Mutations at the interface between a nanobody and phosphoribosylglycinamide formyltransferase

The starting design was a 121-residue nanobody that sat against bacterial phosphoribosylglycinamide formyltransferase, an enzyme of purine biosynthesis, using its three complementarity-determining regions (CDRs) and part of its framework. Residues are numbered sequentially along each chain, without an antibody numbering scheme.

Target sequence: MVNLAVFASGNGSNFEALVDGAKAYQVKCLIVDQKDAYAIDRARKLNIPFYFIDRDQFQSRKDYESAILEILCHHQIEWIALAGYMRMIGQTLMKAYPNKIINIHPSLLPAFPGKHAIQDAYQSQVKKTGVTIFIIDEGIDTGKIISQRSIEIKENIKIEDLEKEIHQIEHELFSQTLNDLIGGKK

Starting nanobody: QVQLQESGGGLVQAGGSLRLSCAASGRISSSFVMGWFRQAPGTEREFVAAIVWGSGSAYYADSVKGRFTISIDKAKNTVYLQMNSLKPEDTAVYYCAAVDLDDDDAAQPYWGQGTQVTVSS

Here is the predicted structure of the unmutated complex.
């Protein structure tokens, strides 16, 4: 059983989906960078340890990530999943977890790589968008793509409904991809 | 298969203008999104601008809005990046990229080799 840590900044719906879909891994802890993140409430309900680490208490990203790394070492973490985590990952964590930090993005990367990916695709009148799962490397949004799933943008769809469809794909695909990657399925 | 070739890079003084071109070989369908990324030494690759081939809809990074314009010439299979009011911070290797939104097997976009833009102060 492989130990996974999940990082989140907000709602944490992908964090909960990763817990619910776990087969080849076990979610050992949640790391949050926002005191009021709803993901904390999810962790309490799921009986999963969580840690709020305040970036503002540290002079450097290195010191901030070193504090996180101590927690990850305590839980013997082997993989990190970024599930709505809004901070850039620096060299301290990348060097400690080479090719072991996986992220999710609600577009068919490299298309629509920004924070408003769903809105941008919707407004650009493309016929398809999707979800990309990738390994964080030296560059954000240029990491190794592990899996993608596309979805058609139906004519006259409301953006709220498109968001719901994309979030459901995220919830299914993230845990499926991690189970396959960790379990050795190709 | 699509191959991308950038051109038009070079040295320019701050406040100047430069136009990058990205010529694509092969058929570019309406589902393609084509655009530009850039990377300065010691930094991560950064999104610049992109355009949807079919609709002509363009989107930009905040750092270049109002200064850069992306456009297409479908007859020449070419994407252009018009860069105005250039700053030293725009110095980077600029890469053309393309992805076909209809291709479920293409987890891998097409990339050009890059063209150097240097903005002197």

Much of the interface lay on a largely nonpolar target loop running from Leu108 to Pro113. The nanobody met this loop with Val33 of CDR1, framework residues Phe37 and Phe47, Tyr59 of CDR2, and Val99, Leu101 and Pro109 of CDR3. CDR2 also reached the target's Ser124 and Val126, while CDR3 extended to strand residues Lys128 and Ile145. At the edge, framework Glu44 and Arg45 rested on the target's Met88 and Thr142, respectively.

Nothing was measured in the laboratory: the structures and the effect of every mutation were computed. Each mutant was made from, and compared with, the best design up to that point, here called the parent sequence.

The first mutant, Tyr59Gly, removed a CDR2 ring that lay against the target's Phe112 and hydrogen-bonded to its backbone. This was predicted to weaken binding greatly, and the starting sequence was kept. The nanobody could no longer be placed reliably on the target. Glycine offers neither an aromatic surface nor a hydroxyl group, so the loss of both probably removed an anchor.

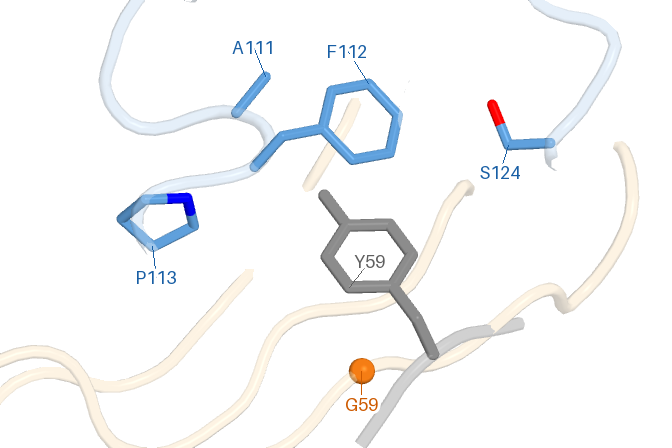
Tyr59Gly beside target Ala111, Phe112, Pro113 and Ser124, with the old side chain in gray, the new one in orange and target residues in blue. These views use one predicted model apiece and draw its polar contacts as dashes; the text follows the consensus of the predictions, so the two can differ.

Ser57Arg changed a small CDR2 residue that rested on the target's Ser124. The mutant ranked far lower and was discarded. Its position on the target was too uncertain for contacts to be read, although a long, flexible, charged side chain may be hard to accommodate at the end of the helix carrying Ser124.

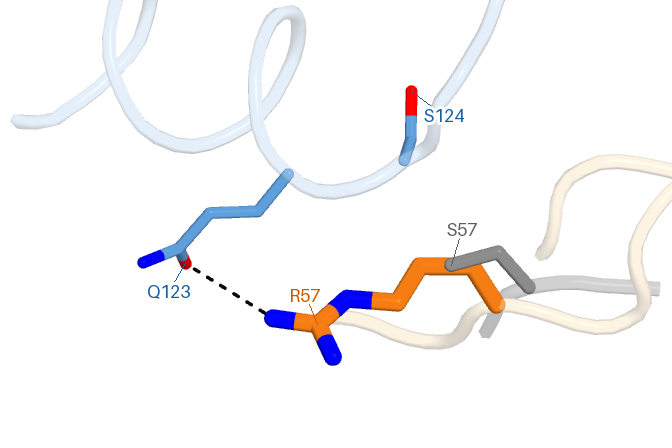
Ser57Arg near target Gln123 and Ser124.

Asp105Asn+Ala107Gly altered CDR3, where Asp105 had no persistent contact and Ala107 touched the target's Ile145. The modelled interaction became much stronger, and this mutant became the parent sequence. The backbone of Gly107 now hydrogen-bonded to the target's Gln148, and neighboring Ala106 settled on the target's Leu108, while Val99 lost its contacts with Pro110 and Ala111. Asn105 remained free of the target. Glycine allows backbone angles that other residues disfavor, and may have let the loop lie closer. Removing a charge from an acidic stretch of CDR3 could also have helped, and the two effects were not separated.

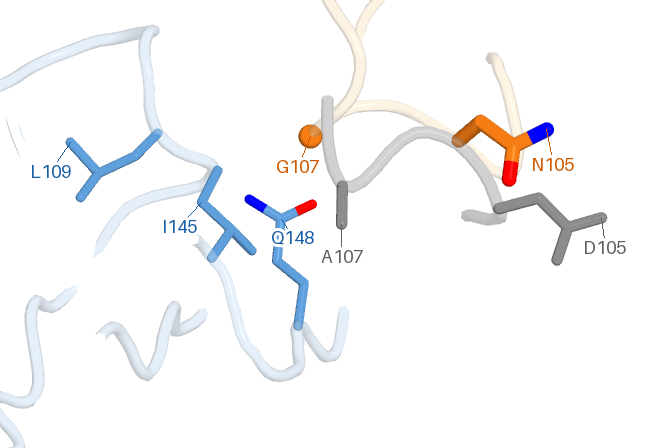
Asp105Asn+Ala107Gly with target Leu109, Ile145 and Gln148.

In Ser55Asn+Ser57Tyr+Ala106Pro, all three original residues touched the target: Ser55 hydrogen-bonded to the backbone of Ser124, Ser57 lay against that same residue, and Ala106 against Leu108. The combination ranked higher and was carried forward as the parent sequence. Asn55 preserved the hydrogen bond and Pro106 stayed on Leu108, while Tyr57 covered both Gln123 and Ser124 and hydrogen-bonded to Gln123. The wider coverage of the helix was a plausible source of the gain, as was stiffening of CDR3 by proline, but no single mutation could be credited.

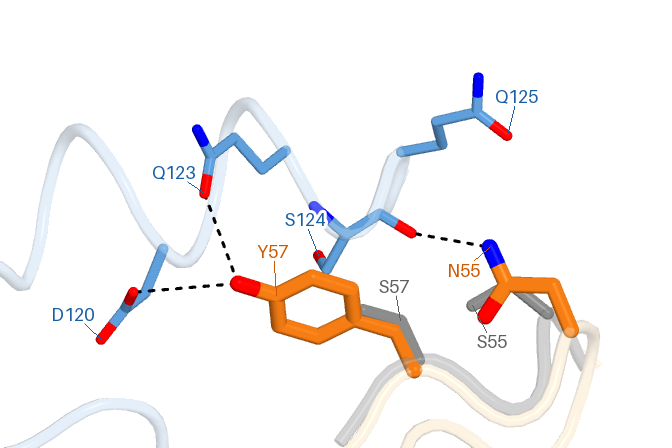
Ser55Asn and Ser57Tyr with target Asp120, Gln123, Ser124 and Gln125.

Tyr59Ser+Asp102Leu replaced the tyrosine on the target's Phe112, together with an aspartate that had begun in a salt bridge with the target's Lys128 but by now only grazed it. Predicted binding weakened sharply, so neither mutation was retained. The nanobody shifted, leaving Ser59 in marginal contact with Asp120 and Leu102 against Lys128. Its Val33, Phe37 and Glu44 picked up the target's Phe112, Pro113 and Ile136, respectively. In line with Tyr59Gly, this suggested that a hydroxyl on a short side chain could not replace tyrosine, though Leu102 may have shared in the loss.

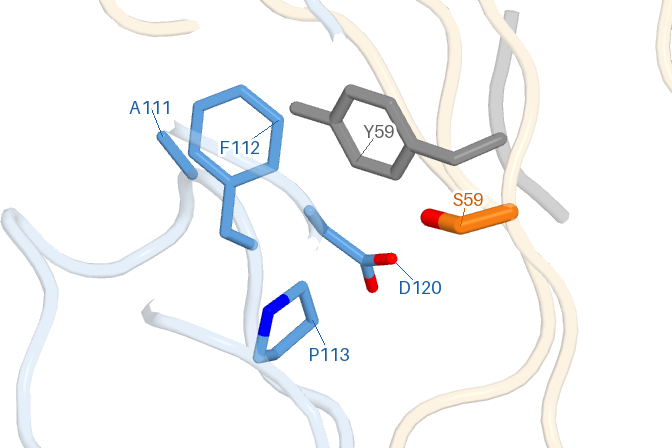
Tyr59Ser beside target Ala111, Phe112, Pro113 and Asp120.

Tyr57Trp enlarged the ring that covered the target's Gln123 and Ser124 and hydrogen-bonded to the former. The modelled interaction was essentially unchanged, and tyrosine stayed in the parent sequence. Tryptophan lost the hydrogen bond but spread across Asp120 as well as Gln123 and Ser124. Extra surface apparently offset the polar contact, implying that either ring suited this face of the helix.

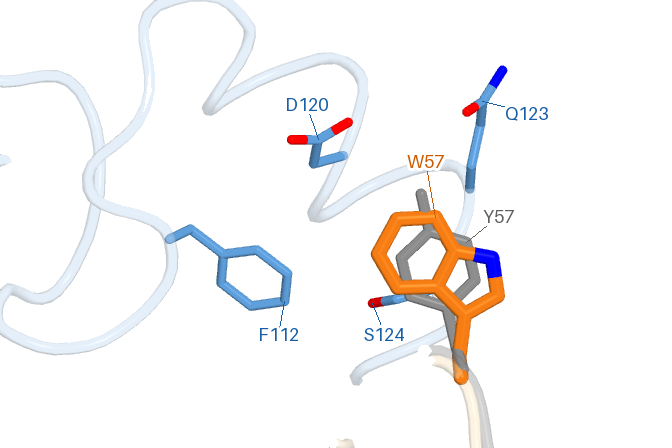
Tyr57Trp with target Phe112, Asp120, Gln123 and Ser124.

Asp103Ser removed a charge from a CDR3 position that made no lasting contact with the target. It was predicted to strengthen binding and entered the parent sequence. Ser103 also stayed clear of the target, so direct contacts did not explain the gain. Less repulsion among the loop's remaining acidic residues, or a change in its preferred shape, was a possible cause.

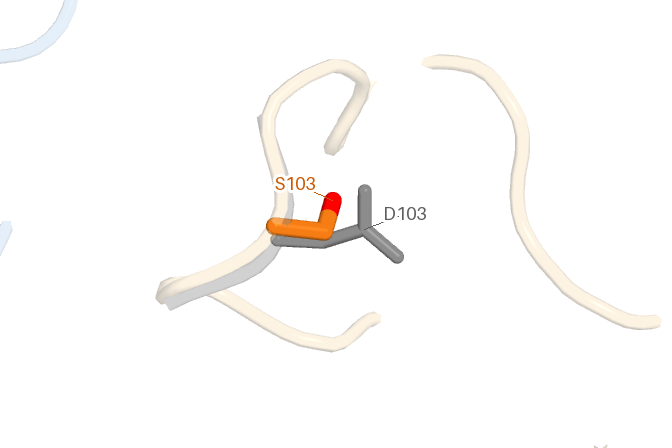
Asp103Ser, with no target residue close enough to be drawn.

Pro106His exchanged the proline lying on the target's Leu108 for a larger, polar ring. The modelled interaction grew much weaker, and proline was kept. His106 found no stable partner, and Tyr57 lost a hydrogen bond that it made to the target's Asp120 in the current parent. The nanobody's Glu44 moved from Asp137 to Met88, while its Val33 and Phe37 gained contacts with Ala111 and Thr142. Such distant changes suggested that position 106 helped set the seating of the whole nanobody.

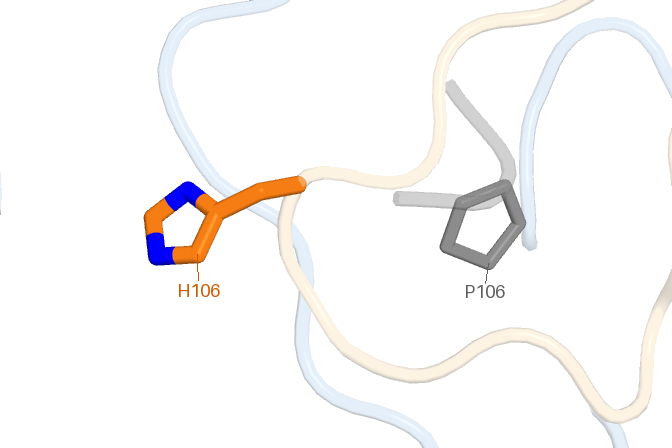
Pro106His, with the old binder laid onto the new pose and no target residue close enough to be drawn.

Leu101Trp changed the CDR3 side chain that spanned the target's Leu108 and Val126. This mutant fell far below the parent sequence in rank and was not pursued. No dependable arrangement of the complex emerged. Tryptophan is hydrophobic too, but its rigid double ring was probably the wrong size and shape for the site.

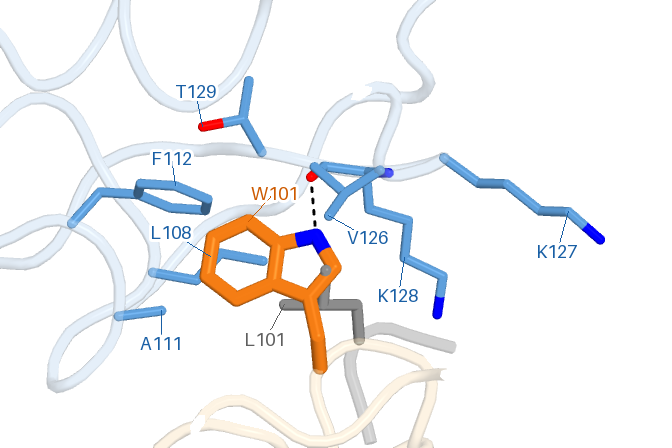
Leu101Trp among target residues including Leu108, Phe112, Val126 and Lys128.

Val99Phe+Pro106Ile placed larger hydrophobic residues at positions that touched the target's Pro110 and Leu108, respectively. A large weakening of binding was predicted, and the parent sequence stood. Phe99 reached both Pro110 and Ala111, Ile106 remained on Leu108, and Tyr57 gained packing against Asp120, but Leu101 lost contact with Leu108. Added bulk at either position may have displaced that leucine, a cost the new contacts did not appear to repay.

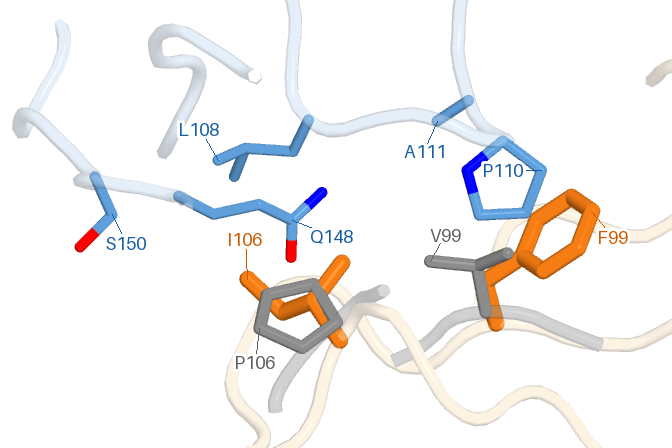
Val99Phe+Pro106Ile with target Leu108, Pro110, Ala111, Gln148 and Ser150.

Tyr57Asp+Leu101Ile+Gly107Val altered the tyrosine hydrogen-bonded to the target's Asp120 and Gln123, the leucine on Leu108 and Val126, and the glycine bonded to Gln148. It ranked far lower and was set aside. Without a well-defined complex, the cause could not be assigned. Aspartate might have been repelled by Asp120, while isoleucine and valine, which both branch close to the backbone, might have distorted CDR3.

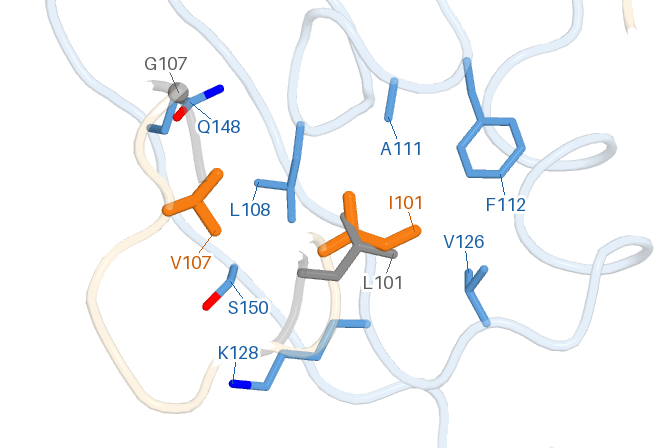
Leu101Ile and Gly107Val near target residues including Leu108, Val126 and Gln148.

Tyr57Lys+Pro106Leu replaced the same tyrosine on the target helix and the proline on Leu108. The result was a much weaker modelled interaction, and both mutations were dropped. Lys57 lay along the target's Ser124 and Gln125, forming no salt bridge with Asp120 and neither of tyrosine's hydrogen bonds. Leu106 still touched Leu108. The nanobody's Val33 and Val99 gained Ala111, Phe37 gained Pro113, and Glu44 left Asp137. Either mutation could have been responsible, but as with isoleucine at 106, merely touching Leu108 did not seem sufficient.

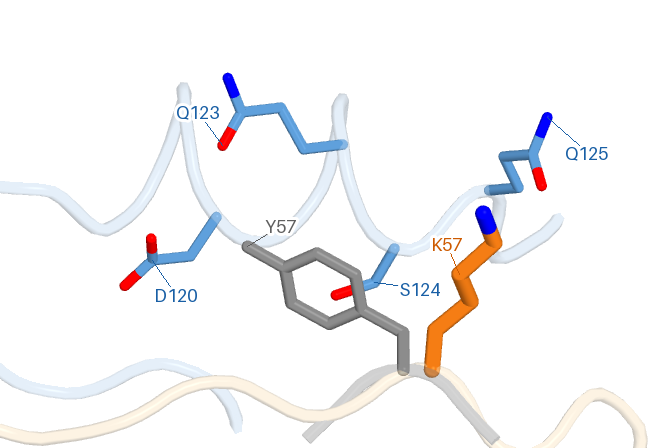
Tyr57Lys with target Asp120, Gln123, Ser124 and Gln125.

Tyr59Leu+Leu101Phe+Gly107Leu changed the residues that contacted the target's Phe112, its Leu108 and Val126, and its Gln148, respectively. Binding was predicted to weaken severely, leaving the parent sequence in place. The model settled on no convincing orientation. Leucine at 59 could not supply tyrosine's hydrogen bond, and the larger residues at 101 and 107 may have crowded CDR3, but their shares in the loss were unknown.

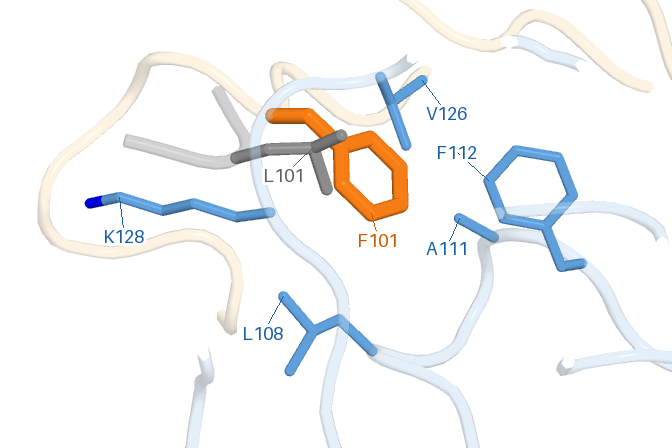
Leu101Phe among target Leu108, Ala111, Phe112, Val126 and Lys128.

Val33Leu+Tyr59Lys+Leu101Phe involved a CDR1 valine that only brushed the target's Phe112, the tyrosine bonded to that residue's backbone, and the leucine on Leu108 and Val126. The mutant ranked well below the parent sequence, by a large margin, and was not kept. The placement of the nanobody was again unresolved. Losing the ring at 59 or overfilling the site at 101 would each have fitted earlier results, so little could be concluded about Leu33.

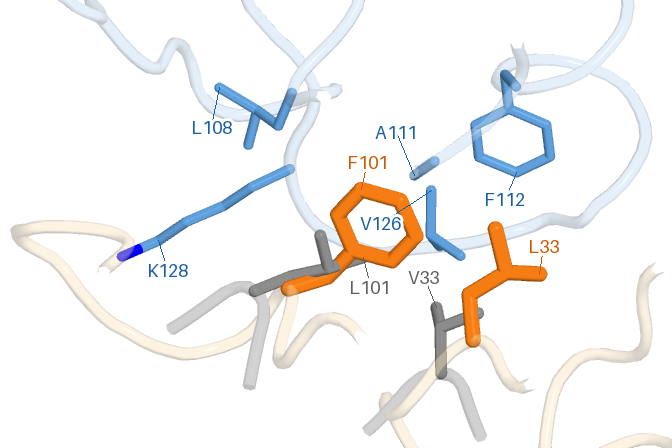
Val33Leu and Leu101Phe with target Leu108, Ala111, Phe112, Val126 and Lys128.

Pro106Asn put a small polar amide in place of the proline on the target's Leu108. The modelled interaction weakened greatly, and the mutation was rejected. Asn106 left Leu108 and only skimmed Gln148. As with histidine, Tyr57 lost its bond to Asp120, Glu44 left Asp137, and Val33 gained Ala111. Taken together, the variants suggested that position 106 needed a compact nonpolar residue, with proline perhaps also fixing the bend of the loop.

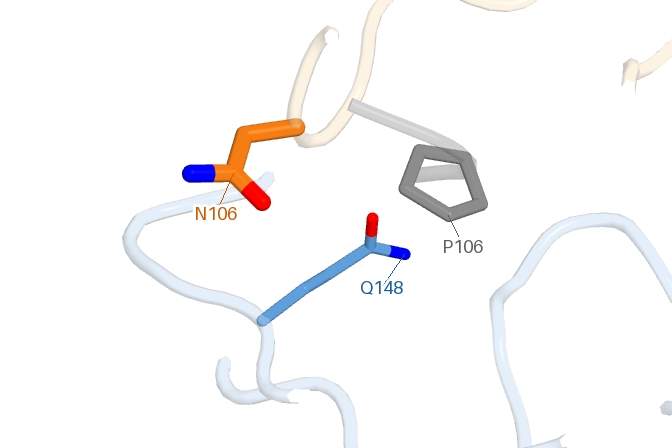
Pro106Asn near target Gln148, with the old binder laid onto the new pose.

Leu101Arg introduced a positive charge where leucine had touched the target's Leu108 and Val126. Predicted binding was far weaker, and leucine was retained. No trustworthy model of the complex was obtained. Arginine would probably have been partly buried among nonpolar groups and close to the target's Lys128, which carries the same charge.

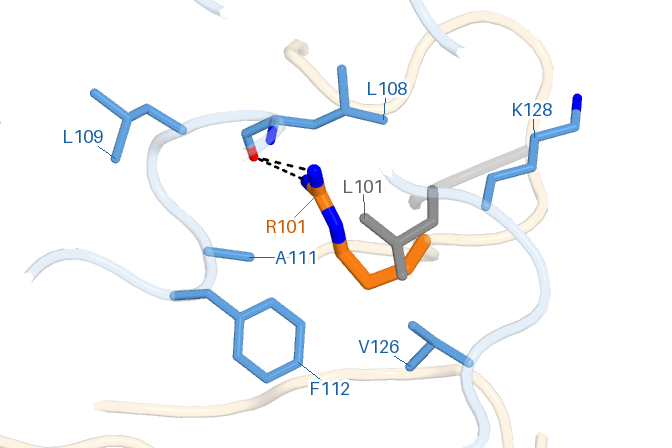
Leu101Arg among target residues including Leu108, Phe112, Val126 and Lys128.

The best design overall was therefore the parent sequence established by Asp103Ser, carrying Ser55Asn+Ser57Tyr+Asp103Ser+Asp105Asn+Ala106Pro+Ala107Gly. It ranked far higher than the starting design, and its interface was predicted with confidence.

Final nanobody: QVQLQESGGGLVQAGGSLRLSCAASGRISSSFVMGWFRQAPGTEREFVAAIVWGNGYAYYADSVKGRFTISIDKAKNTVYLQMNSLKPEDTAVYYCAAVDLDSDNPGQPYWGQGTQVTVSS

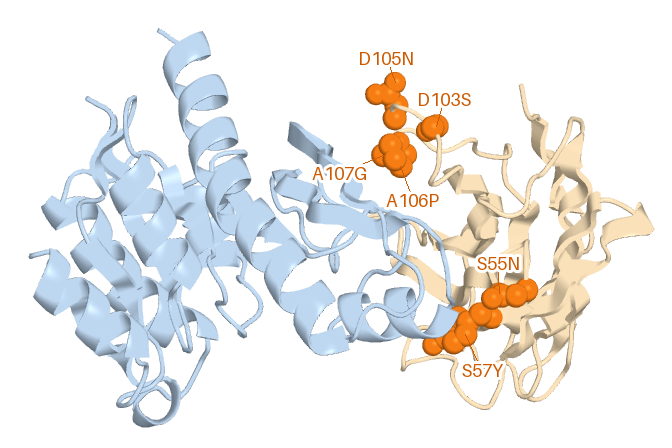
The whole final complex, with the target in pale blue, the nanobody in pale orange and side chains that differ from the start as orange spheres.

On this target, the predictions favored a binder that covered the loop from Leu108 to Pro113 with closely fitting side chains and hydrogen-bonded to the surrounding surface. The clearest preferences were for tyrosine at binder position 59 against the target's Phe112, leucine at 101 across Leu108 and Val126, and proline at 106 on Leu108. Position 57 accepted tyrosine or tryptophan over the helix, beside Asn55 bonded to the backbone of Ser124. Glycine at 107, bonded to Gln148, and uncharged residues at 103 and 105 were also favored, although only the mutation at 103 was tested alone. Binder Phe37, Phe47, Val52, Val99 and Pro109 completed the nonpolar contact, while Glu44 lay close to the like charge of the target's Asp137 and was never varied. The predictions argued against losing the tyrosine at 59, against charged residues at 57, against bulky or charged residues at 101, and against polar or larger residues at 106.